A binder made of helices has to solve two chemical problems at once on this site. It must cover exposed methionine, leucine and isoleucine side chains, and it must accommodate the charged residues and backbone groups among them, which give up water when a partner arrives. The target is the UDP-N-acetylglucosamine transferase subunit ALG13 from Enterobacterales, possibly a single domain of it, and the binder is a 75-residue miniprotein. Every structure and outcome here is predicted by a model, and no binding has been measured.

Target sequence: MIFCSVGTQLPFQRLVEFIIRWSNEIDFNKTEIIIQSGSSVDVALPENIKVLGFISVQEFSSIFERAELIVSHAGMGNIISSLELAKPIVILPRLSSLNEHRNDHQIDSANRFSELDTVFVANDYDDFCDSIRNAKEFKSGSLEMKYPEREKLTNYLKAEISN

Starting binder: GLEKLIKKLAKLIAADDEEDDEEILKLMDQIKDEIKKYGYNEKQIIKAISSVIKQNDLTEHQIDKFIIVISVAVR

Structure prediction before any mutation:
């Protein structure tokens, strides 16, 4: 199952269009897709795609945990949650040039996390499709993140808190 | 100081509010800059983070998220 989240405050039509288009044109397995959209989606949806309205924090967490791949705007909450759960994430930053956001801070968010092996940043549709393919090839058999600094810091903090 | 910046970051991560994303990024950069400016070593950084966790009423889940963000910030 793929969870596609646009965040909670603003529509993100371009991301919704990209994942629907990818499902129709590329994904012949018709993977289940759950879309959290901040607005109504006024298009006919295939049976493998569901769009959710408002959902509780508990329902969001449950869907997020079940997902094998996260597709998202460059919101910090979604990025952090993907890293916590060791799930690959494909992010499409909102752009001010397309009137998707007041500024381009989502580009900065994407760049800040792009060095991590589980974070895939897309800039257009072709890039988005490649990012999904690479993210699906990522084997997430471990809860451990692929950045040793986190494990080292966690171990130090456990020792410090116990004292 | 470093502990003050880290405390602000921990509070924003715990609040989990999308409106705070820009401030979170700014704090991550400020923490990295502060560490470089004053030459904090790893032991000093761990102590500051531990102090913030002990002084604030964070759930286990909030602590996990905070550790992720601070570990990225200090890279």
């Amino acid at each position: 199952m793929i969870f596609c989240s646009v965040g909670t405050q603003l529509p993100f039509q371009r991301l919704v269009e990209f994942i629907i288009r990818w499902s129709n044109e590329i994904d012949f397995n018709k993977t289940e897709i759950i879309i959290q959209s901040g607005s109504s989606v006024d298009v006919a949806l295939p049976e493998n795609i569901k769009v959710l309205g408002f959902i509780s924090v508990q329902e969001f967490s449950s869907i997020f945990e079940r997902a094998e791949l996260i597709v998202s705007h460059a919101g910090m909450g979604n990025i952090i949650s993907s890293l916590e759960l060791a799930k690959p994430i494909v992010i499409l930053p909102r752009l001010s040039s397309l009137n998707e956001h007041r500024n381009d801070h989502q580009i900065d968010s994407a760049n800040r996390f792009s060095e991590l092996d589980t974070v895939f940043v897309a800039n257009d549709y072709d890039d988005f499709c490649d990012s999904i393919r690479n993210a699906k090839e990522f084997k997430s058999g471990s809860l451990e993140m692929k950045y040793p600094e986190r494990e080292k810091l966690t171990n130090y903090l456990k020792a410090e808190i116990s004292n | 100081g470093l502990e003050k910046l880290i405390k602000k970051l921990a509070k924003l991560i715990a609040a989990d509010d999308e409106e705070d994303d820009e401030e979170i990024l700014k704090l991550m950069d400020q923490i990295k800059d502060e560490i470089k400016k004053y030459g904090y070593n790893e032991k000093q950084i761990i102590k500051a983070i531990s102090s913030v966790i002990k002084q604030n009423d964070l759930t286990e889940h909030q602590i996990d998220k905070f550790i992720i963000v601070i570990s990225v910030a200090v890279r």

The binder's second helix lies against target M76 and the stretch from H105 to F113. Its third meets the target's C-terminal helix around L153 and L157, and its fourth runs past target I80 and E84. Mutations are always in the binder, and each variant is compared with the working design, the best so far.

The first variant is R75N, at the binder's tail, where the arginine only grazes target E115, L116, Y147 and E149. Predicted binding is essentially unchanged, and the mutation is set aside. The asparagine finds no lasting contact, and binder A73 loses a backbone hydrogen bond to target R112, so neither that bond nor the arginine seems to matter much.

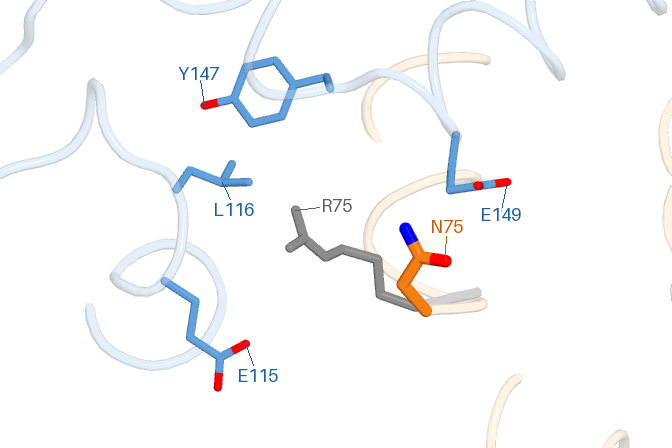
R75N near target E115, L116, Y147 and E149, with the old side chain in gray, the new one in orange and target residues in blue. Throughout, dashed lines are the polar contacts of just the one model drawn; the text follows the consensus of the predictions, so the two can differ.

D21H replaces a second-helix aspartate that rests against target M76 and hydrogen bonds to its backbone. The result is a large predicted loss, and the model cannot place the binder with confidence. M76 begins a helix, where exposed backbone NH groups welcome a small, negatively charged acceptor, and histidine is probably a poor substitute.

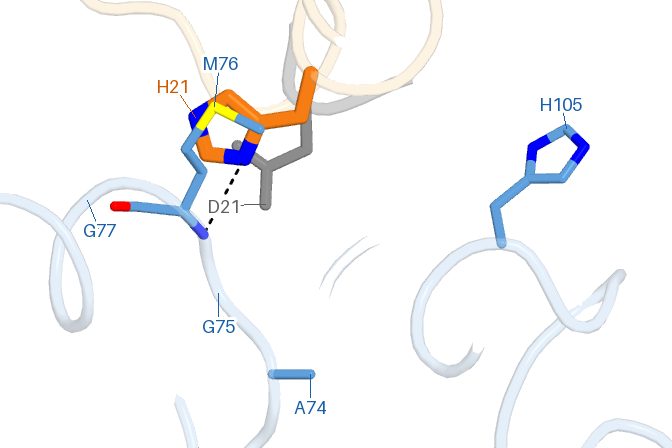
D21H with target A74, G75, M76, G77 and H105.

L25N+E42Y+I68M touches three helices. L25 sits among target M76, D108, S109 and R112, E42 forms a salt bridge with target K152, and I68 lies against target L83, E84 and R150. This variant is expected to be a much weaker binder. N25 hydrogen bonds to target S109 and R112, Y42 settles onto K152, L153 and Y156, and M68 retains only L83. The new polar contacts may not repay the lost packing, though no mutation can be singled out.

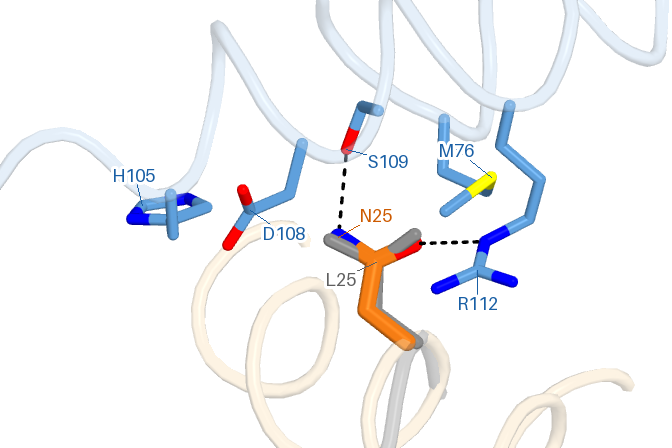
L25N with target M76, H105, D108, S109 and R112.

In D21N+K54E+I67D, the aspartate at target M76 changes along with K54, which leans on target I161, and I67, which covers target L153 and L157. It is predicted to bind far worse, with no reliable docked arrangement. Putting a carboxylate against leucines is a plausible cause, but so is removing the charge at position 21.

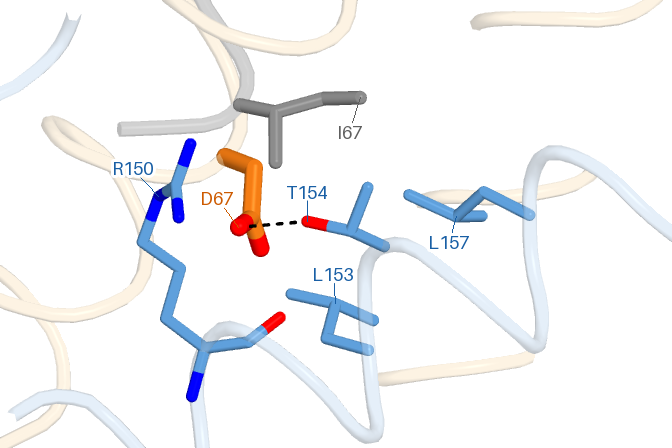
I67D with target R150, L153, T154 and L157.

K65R alters a fourth-helix lysine that lies across target I80 and E84. The mutation is computed to be favorable and enters the working design. Arginine keeps the I80 contact, forms a salt bridge with E84, and hydrogen bonds to target S81 and the G77 backbone. Its broad guanidinium group can reach several acceptors at once, which likely outweighs the hydrogen bond lost between binder E18 and target H73.

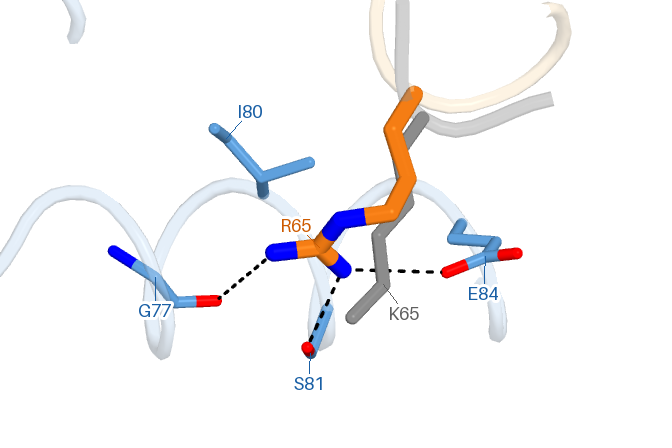
K65R with target G77, I80, S81 and E84.

Next comes D21L+E22P+I46M. Besides D21 and its bond to target M76, this replaces E22, which now hydrogen bonds to target N103 while touching H105, and I46, which sits on target L153 and Y156. The combination is far inferior by the score. L21 touches target M76 and S109, P22 stays on H105, and M46 adds K152, but the hydrogen bonds from positions 21 and 22 are gone. Proline may also strain the helix.

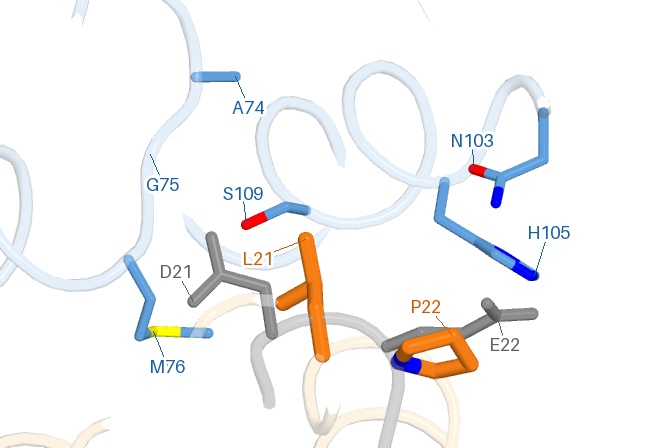
D21L+E22P with target A74, G75, M76, N103, H105 and S109.

D21F, on its own, puts an aromatic ring in place of the aspartate bonded to the target M76 backbone. A large loss is predicted. The ring contacts target A74, G75, M76 and S109, while binder L25 loses its hold on target D108 and R112. Extra nonpolar surface apparently cannot replace a compact, well-placed acceptor.

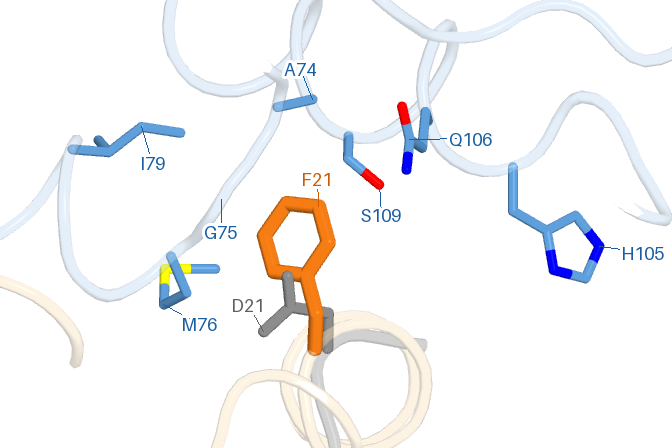
D21F with target A74, G75, M76, I79, H105, Q106 and S109.

E22R reverses the charge of the glutamate that meets target N103 and H105. Predicted binding holds level, so E22 stays. Arginine still lies on H105 without the N103 hydrogen bond, suggesting that this bond is dispensable and that either charge will do.

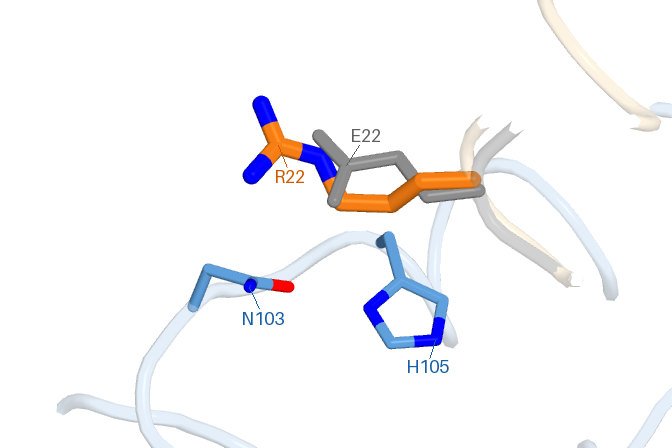
E22R with target N103 and H105.

I49L+S50E+V69E changes I49 on target L157, S50 at the fringe of target L157 and E160, and V69 on target I80. The set is computed to be strongly unfavorable. L49 keeps its contact, but E50 lands on target Y156 and close to the like charge of E160, while E69 brings an acid against I80. The glutamates are the likelier culprits, though neither is tested alone.

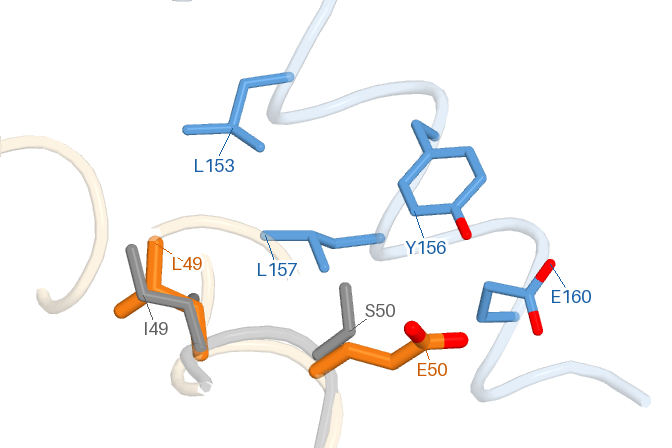
I49L+S50E with target L153, Y156, L157 and E160.

E18D+E22P+R65I involves E18, now only brushing target G7, T8, Q9 and H73, together with E22 at target N103 and H105 and R65 with its bonds to target G77, S81 and E84. The variant is predicted to bind much worse. D18 makes no stable contact, P22 keeps only H105, and I65 keeps only I80. Losing the arginine's polar network probably hurts, and the proline may add to the cost.

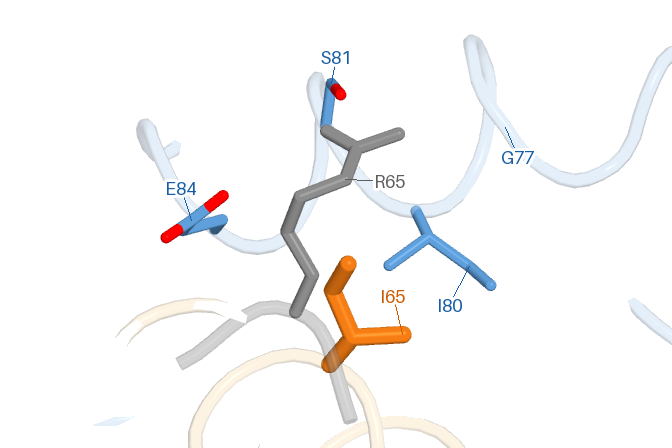
R65I with target G77, I80, S81 and E84.

V72I adds a carbon to a valine resting on target F113. The prediction hardly moves, and the valine is retained. Isoleucine meets the same ring and nothing new, so the extra bulk seems tolerated but unused.

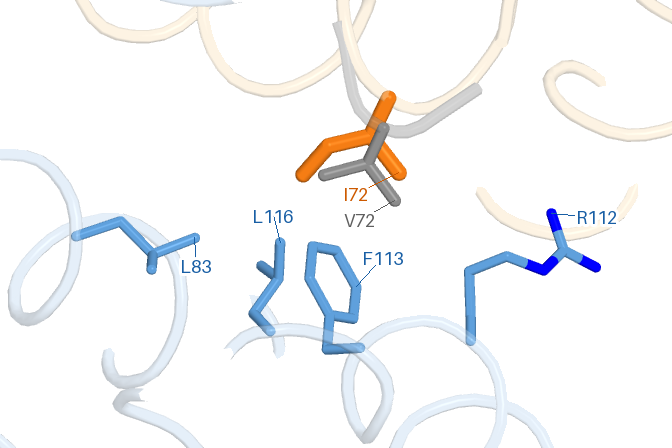
V72I with target L83, R112, F113 and L116.

E18T+D21R+I49Y replaces the glutamate near target T8, the aspartate bonded to target M76 and the isoleucine on target L157. A much weaker binder is expected. T18 has no persistent partner, R21 scarcely reaches M76, and Y49 contacts target L153 instead of L157. The result fits a need for aspartate at position 21, although the other mutations may contribute.

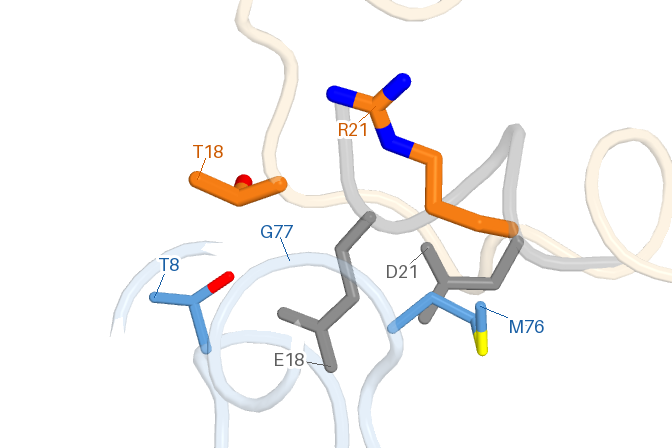
E18T+D21R with target T8, M76 and G77, the old binder superimposed on the new pose.

E19A trims a glutamate that only skims target Q9. It is neutral by the score and is not adopted. Alanine is just as marginal a contact, as suits a position at the edge of the interface.

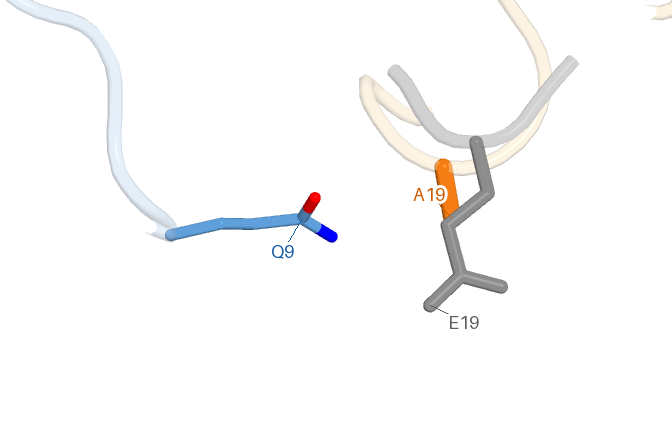
E19A with target Q9.

I53R+H61F+R65E changes I53, which touches target I161, along with H61 and R65, which both bond to target E84. The predicted loss is large. R53 barely reaches I161, F61 lies against E84 without a hydrogen bond, and E65 stays on I80 but places its negative charge beside E84. Turning attraction into repulsion there is a likely cause, alongside the weakened packing at position 53.

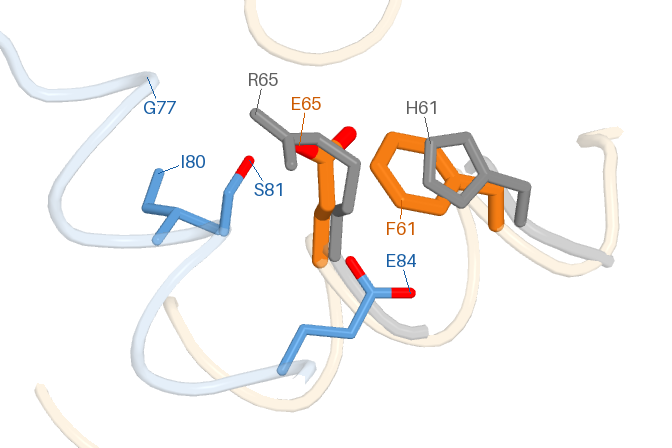
H61F+R65E with target G77, I80, S81 and E84.

In H61R+D64K+R75N, the old histidine hydrogen bonds to target E84, the aspartate sits close to that same acid, and the tail arginine grazes target L116 and Y147. This variant is predicted to bind better, and all three mutations join the working design. R61 forms a salt bridge with E84, while K64 lies against it and hydrogen bonds to its backbone, removing a like-charge pairing. N75 again has no lasting contact and made no difference alone earlier, so the gain probably comes from positions 61 and 64, in unknown shares.

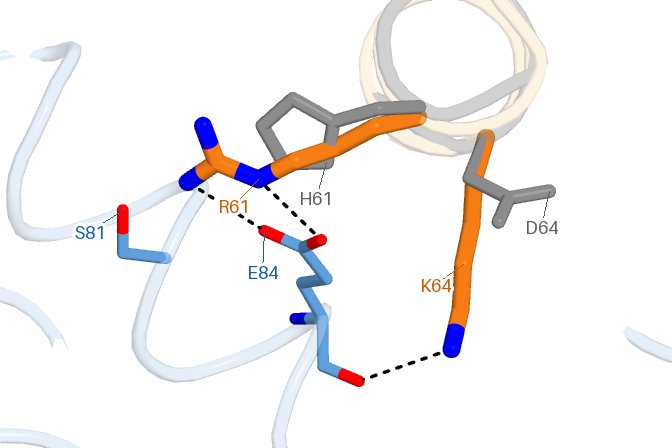
H61R+D64K with target S81 and E84.

N41T+K47A+E60R changes three residues that have no consistent contact with the target. Computed binding is about the same, and the working design stands. T41 and A47 remain out of contact, while R60 reaches target N163 and hydrogen bonds to its backbone. The binder shifts, bringing its E42 onto target R150 and K152 but pulling its I53 off I161 and its I67 off T154, so gains and losses may cancel.

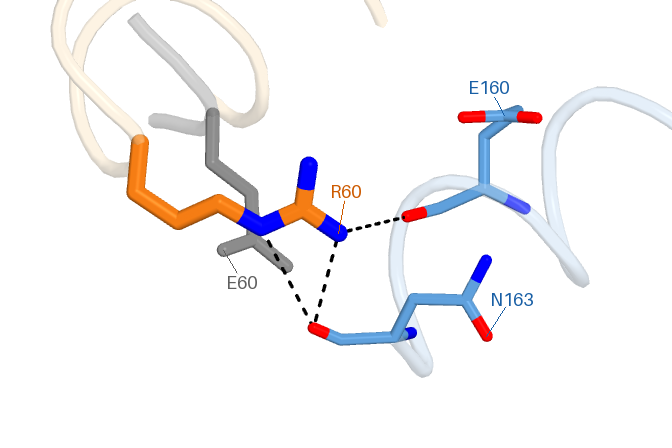
E60R with target E160 and N163.

The best design overall carries H61R+D64K+K65R+R75N. Its interface is modelled with confidence, and it is expected to be a much stronger binder than the start.

Final binder: GLEKLIKKLAKLIAADDEEDDEEILKLMDQIKDEIKKYGYNEKQIIKAISSVIKQNDLTERQIKRFIIVISVAVN

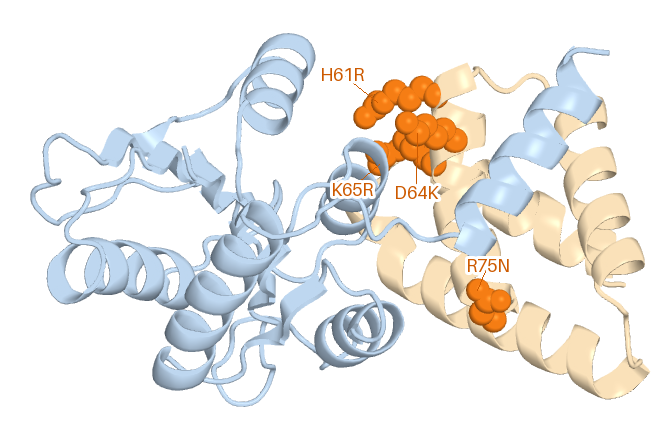
The final complex, with the target in pale blue, the binder in pale orange and side chains that differ from the start as orange spheres.

For this target, the predictions favor a small acid at the M76 backbone and positive charge around E84. Binder D21 fills the first role, and every variant replacing it shows a large predicted loss, including the single changes to histidine and phenylalanine. Binder R61, K64 and R65 fill the second, with arginine preferred to lysine at 65.

Around these polar anchors, the models favor keeping nonpolar side chains: binder L25, M28 and V72 near target R112 and F113, I68 and V69 on target L83 and I80, and I46, I49, I53 and I67 along the target's C-terminal helix. Support here comes mostly from contacts and combined mutations, so it is less certain, and the salt bridge from binder D29 to target R112 is untested. Positions 19, 22 and 75 tolerate some change. The predictions argue against bulk at position 21 and, more tentatively, against acids facing target E84 or E160, polar groups on the nonpolar patches, and proline in the second helix.